Side-chain changes in a minibinder against DNA recombination-mediator protein A

The target is DNA recombination-mediator protein A from Alphaproteobacteria, or possibly one domain of it.

Target sequence: MPSESLAAHNAPSVLANAPIAFFCSRSCPGDIILKAQDWANARGPESALVIGGFHTPVERDVLRILLRAGAPFIVVLARAEQGWRAPKPLGPAIKAAVASGTAQIVSPFPATQRRTTGATAETRNRHILTLCNTVLIAHASPGGKTEALAGEAIAGGLRVETFESPSNANLMALGATTGSMQ

Starting binder sequence: MTEAEKIIKQIEKEIEAYKGPDAEQFKKMWEPFKEHHKDNALLLKAFLANFRSRRKRLEERYKRKQ

All structures and binding outcomes here come from computed models of the complex, and none is measured.

1. Relative to the reference (the best design so far, initially the starting binder), L43->F + A46->Q + F47->R is predicted to bind far worse. All three sit on binder helix 3, where L43 rests against target V106 and L131, A46 against target P19 and L131, and F47 against target T130. The variant cannot be placed reliably on the target. Bulk and polarity may disrupt this largely nonpolar patch, but no single mutation can be blamed.

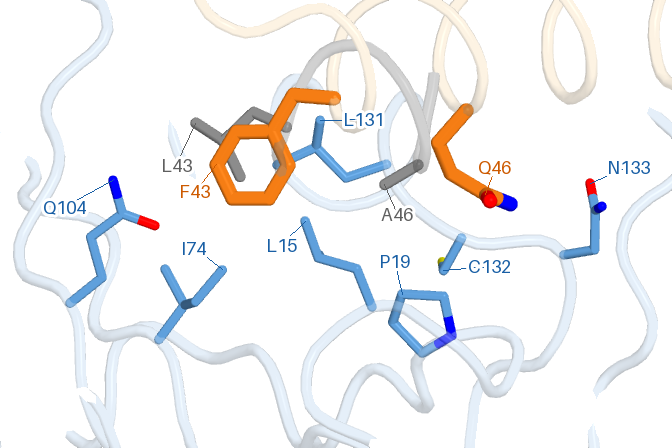
Binder L43->F + A46->Q near target P19, I74 and L131, with old side chains gray, new ones orange and target residues blue. Each close-up shows one of several predicted models, with close polar atoms joined by dashes; a bond that most other predictions lack is treated as absent in the text.

2. The predicted outcome for R54->M, compared with the reference, is a large loss. Binder R54, on helix 3, hydrogen-bonds to the backbone of target L129 and G156 and lies against target L158. Methionine is long and flexible but cannot donate those bonds, which may be why the model finds no dependable binding mode.

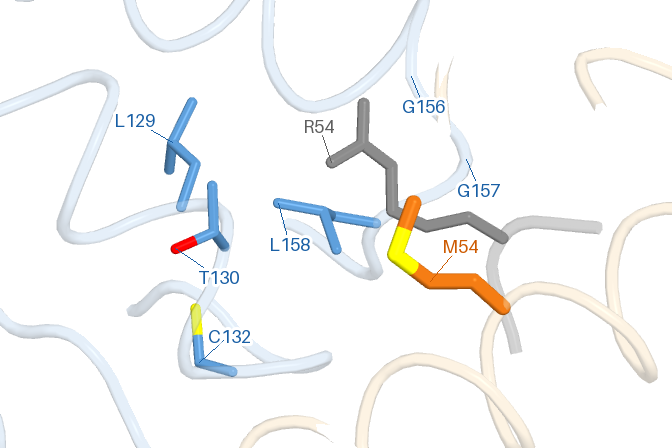
Binder R54->M near target L129, G156 and L158.

3. The F47->M variant's computed affinity is far lower than that of the reference. Binder F47 leans on target T130, and with methionine there the complex becomes uncertain. Both side chains are hydrophobic, so the ring's shape or rigidity may matter.

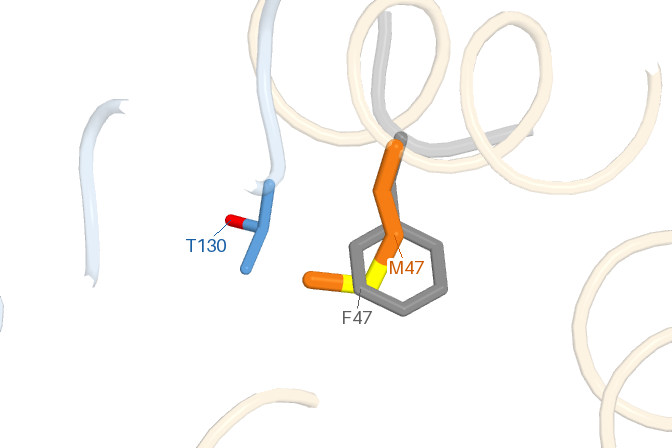
Binder F47->M beside target T130, with the variant overlaid on the reference pose.

4. F47->V + A49->R + R54->Q makes predicted binding much weaker. Binder helix 3 loses the ring on target T130 and the arginine that reaches the target backbone. It also gains a long, charged side chain where A49 only grazes target N133. No trustworthy arrangement emerges, and any of the three could be responsible.

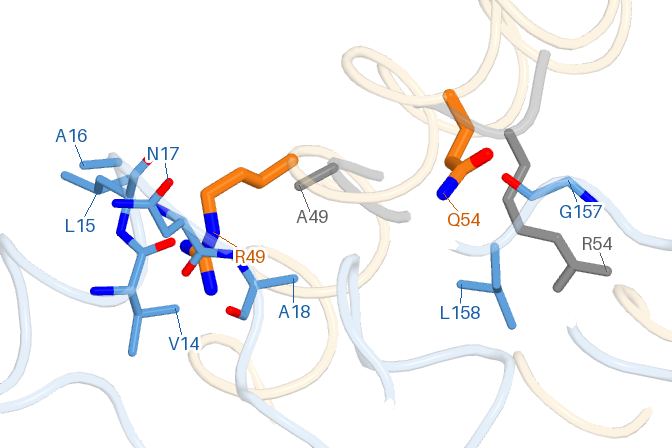
Binder R54->Q + A49->R, overlaid on the reference pose, near target N17, A18, G157 and L158.

5. Should R54->S be made, recognition of the target is expected to deteriorate sharply. Serine can form hydrogen bonds but is probably too short to replace arginine's bonds to target L129 and G156. Its own contacts are unknown because the binder's placement is unreliable.

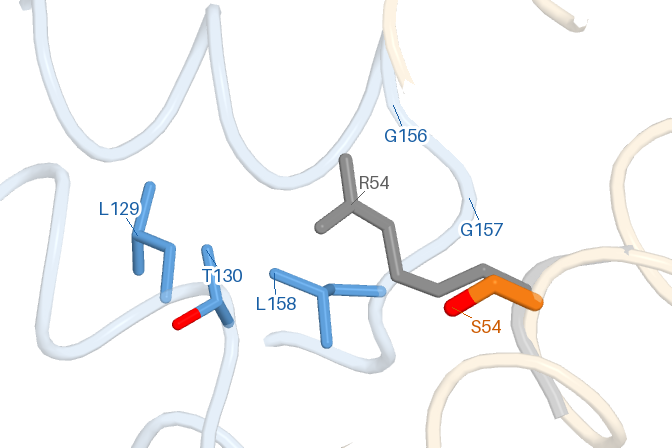
Binder R54->S, overlaid on the reference pose, near target L129, G156 and L158.

6. As I read the prediction, H36->Y + A46->E + F47->N is a large loss for binding. Binder H36, on helix 2, touches target P108 and F109 and hydrogen-bonds to the P108 backbone. The variant enlarges that side chain, puts a charge beside nonpolar target P19 and L131, and removes the ring from target T130. It yields no convincing complex, and these effects cannot be separated.

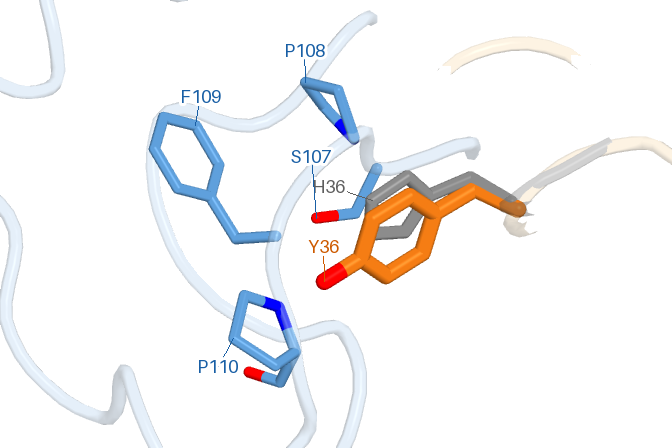
Binder H36->Y, overlaid on the reference pose, near target P108 and F109.

7. Relative to the reference, S53->A is predicted to bind worse. Binder S53, on helix 3, only brushes target N133, yet removing its hydroxyl leaves the binding mode in doubt. The contacts do not explain this loss.

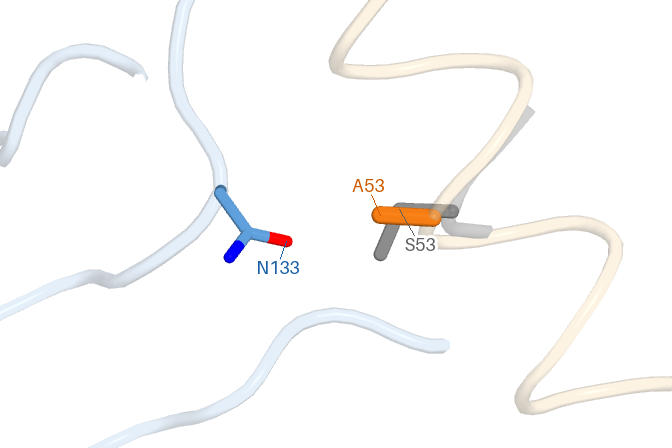
Binder S53->A beside target N133.

8. For N50->F, the modelled outcome against the reference is a large loss. Binder N50, on helix 3, hydrogen-bonds to the backbone of target L129 and C132 while resting on target T130. Phenylalanine cannot make those bonds and may crowd the site, which would account for the lack of a credible fit.

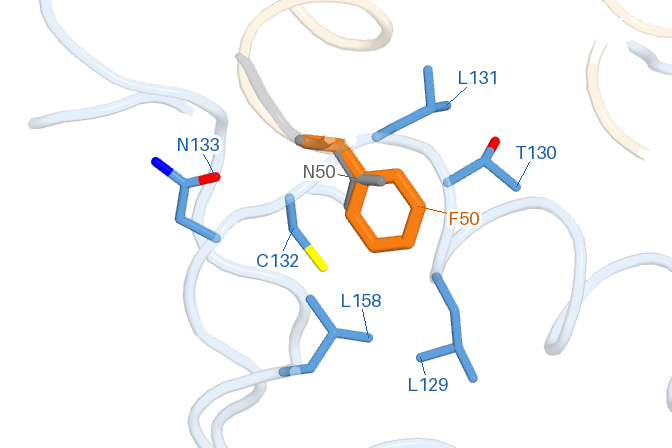
Binder N50->F, overlaid on the reference pose, near target L129, T130 and C132.

9. The A49->S variant's predicted affinity is far higher than that of the reference. On binder helix 3, alanine's glancing contact with target N133 becomes a hydrogen bond. Serine adds a hydroxyl with little extra bulk, which seems to suit the nearby asparagine. A49->S is carried forward in the new reference.

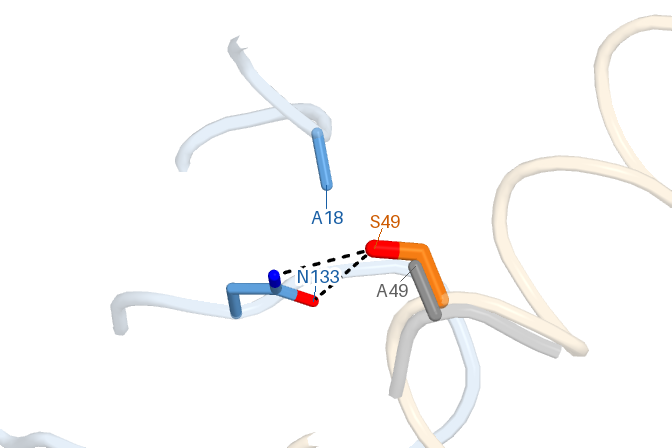
Binder A49->S near target A18 and N133.

10. R61->Q makes modelled binding much weaker. Binder R61, late in helix 3, hydrogen-bonds to the backbone of target I154 and A155, whereas glutamine only skims these residues and target G157. A helix's C-terminal end exposes carbonyl oxygens, and a long, positive side chain probably serves them better than a shorter, neutral one.

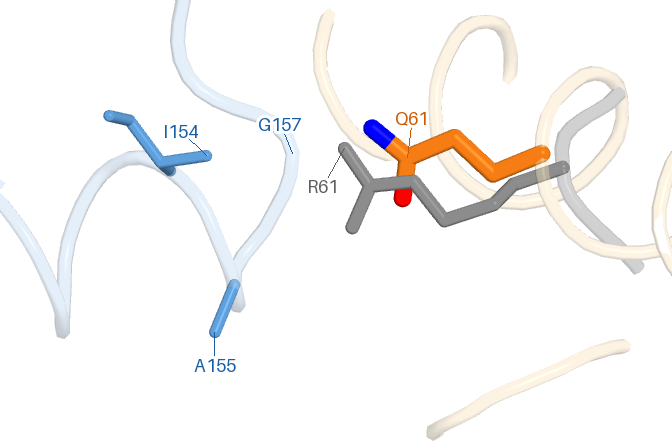
Binder R61->Q near target I154, A155 and G157.

11. Should E3->Q + H37->T + S49->L be made, recognition is predicted to deteriorate greatly. Binder E3, on helix 1, has no lasting target contact, but binder H37, on helix 2, hydrogen-bonds to target H127, as binder S49 does to target N133. Losing these bonds is a plausible cause, though the variant's placement is uncertain and no mutation is isolated.

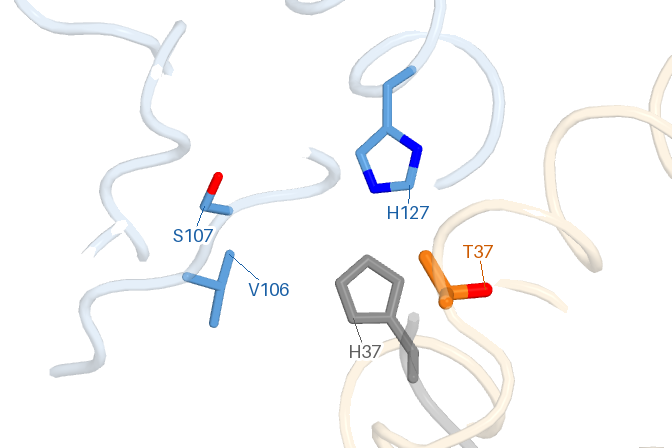
Binder H37->T near target V106, S107 and H127.

12. The way I see it, H36->I is a predicted gain for binding. Isoleucine keeps the contact with target P108 while giving up the backbone hydrogen bond and the contact with target F109. A branched hydrocarbon may suit the proline ring and cost less to remove from water, although the contacts alone do not explain the gain. H36->I joins A49->S in the reference.

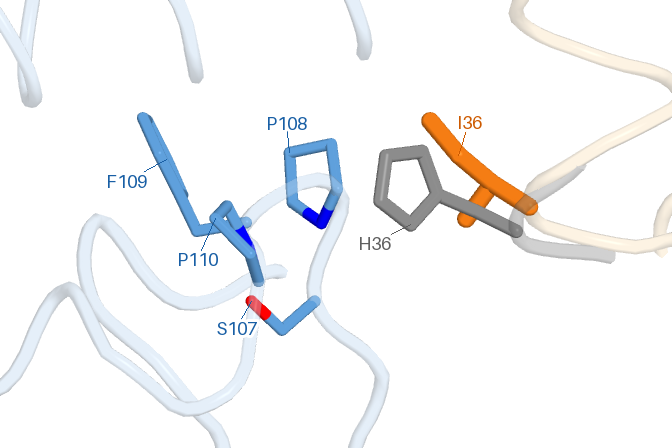
Binder H36->I near target P108 and F109.

13. Relative to the reference, M29->E + P32->E + F33->V is predicted to bind better. On binder helix 2, E29 settles against target T130, which methionine hardly reaches, while position 32 has no consistent target contact before or after. Binder F33 lies against target H127 and L131, whereas V33 only grazes target H127 and T130. Elsewhere, binder H37 gains contact with target V106, binder L43 trades target L131 for I74, and binder R54 loses its bond to target L129. The interface may be reseating, and replacing proline may steady the helix, but the credit belongs to the set. All three enter the reference.

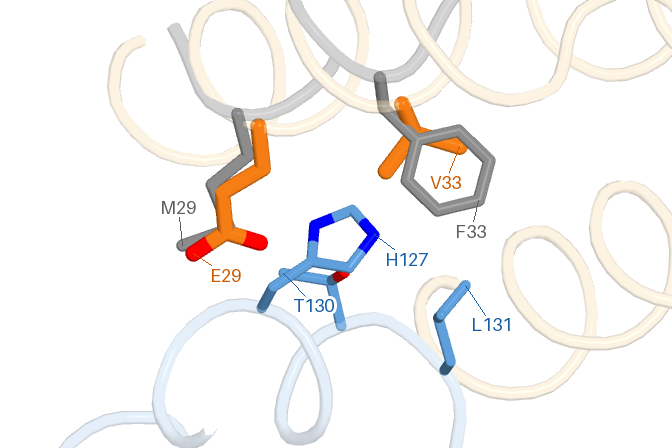
Binder F33->V + M29->E near target H127, T130 and L131.

14. The computed outcome for S53->E, set against the reference, is roughly a wash. Like serine, glutamate only brushes target N133, and it adds a faint touch on target G157. Binder E32 also comes to rest on target H127, with no clear benefit. Position 53 seems to have room for a longer polar side chain, but the reference keeps serine.

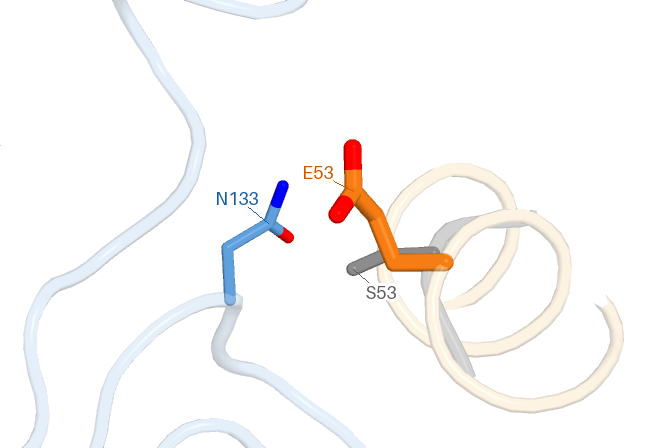
Binder S53->E beside target N133.

15. The R54->T variant's expected affinity is lower than that of the reference. Threonine preserves the contacts with target G157 and L158 but loses the hydrogen bond to the backbone of target G156. Together with methionine and serine, it suggests that this position needs both reach and a hydrogen-bond donor.

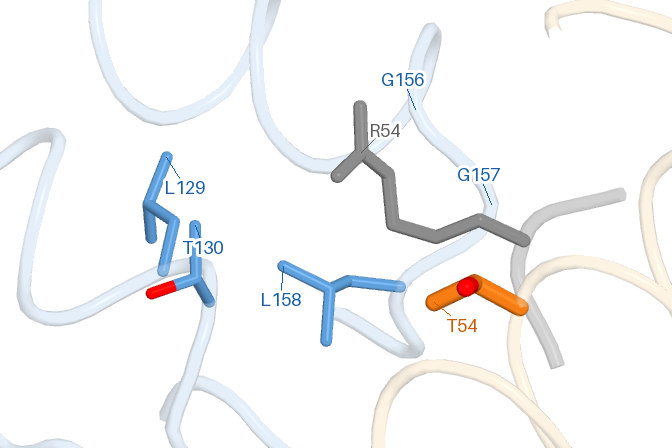
Binder R54->T near target G156, G157 and L158.

16. H37->I + L42->T + L58->T makes predicted binding much weaker. Binder position 37 loses its bond to target H127 and its contact with target V106, and only skims target L131. On binder helix 3, the shorter, more polar threonines hardly reach the leucines' partners: target L49 for position 42, and target G156 and G157 for position 58. New contacts from binder V33 and I36 to target H127, and from binder F47 to target L131, apparently fail to compensate. Each mutation's share of the loss is unknown.

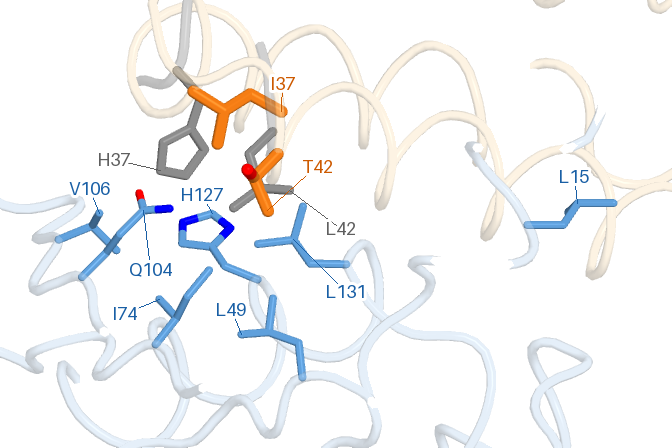
Binder L42->T + H37->I near target L49, V106 and H127.

The best design overall carries M29->E + P32->E + F33->V + H36->I + A49->S. Its interface is modelled with confidence, and it is predicted to bind far better than the starting binder.

Final binder sequence: MTEAEKIIKQIEKEIEAYKGPDAEQFKKEWEEVKEIHKDNALLLKAFLSNFRSRRKRLEERYKRKQ

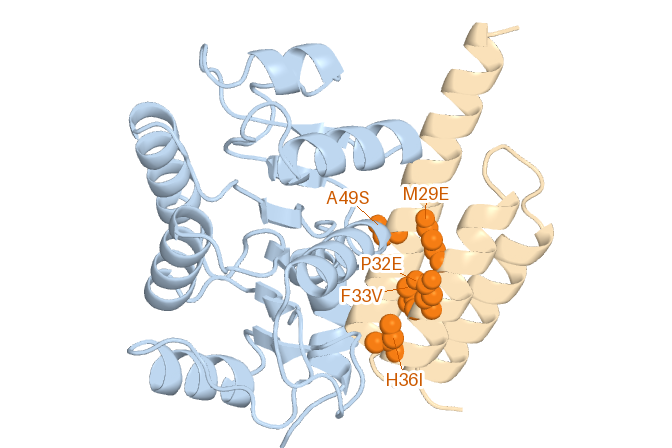
The whole final complex, with the target pale blue, the binder pale orange and side chains that differ from the start as orange spheres.

The predictions favor a binder whose helix 3 hydrogen-bonds to exposed target backbone. That means asparagine at 50 for target L129 and C132, arginine at 54 for target G156, and arginine at 61 for target I154 and A155. They also favor a small hydroxyl side chain at 49 for target N133, phenylalanine at 47 against target T130, and isoleucine at 36 against target P108. Serine and glutamate fare about equally at 53.

Other preferences are less certain because they rest on combined mutations. These are histidine at binder position 37 for target H127, leucines at 42, 43 and 58, a small alanine at 46 beside target L131, and binder E29, E32 and V33 as a group.

The predictions argue against shortening the binder's arginines at 54 and 61, putting nonpolar side chains at 50 or 54, replacing the ring at 47, or trimming position 53 to alanine.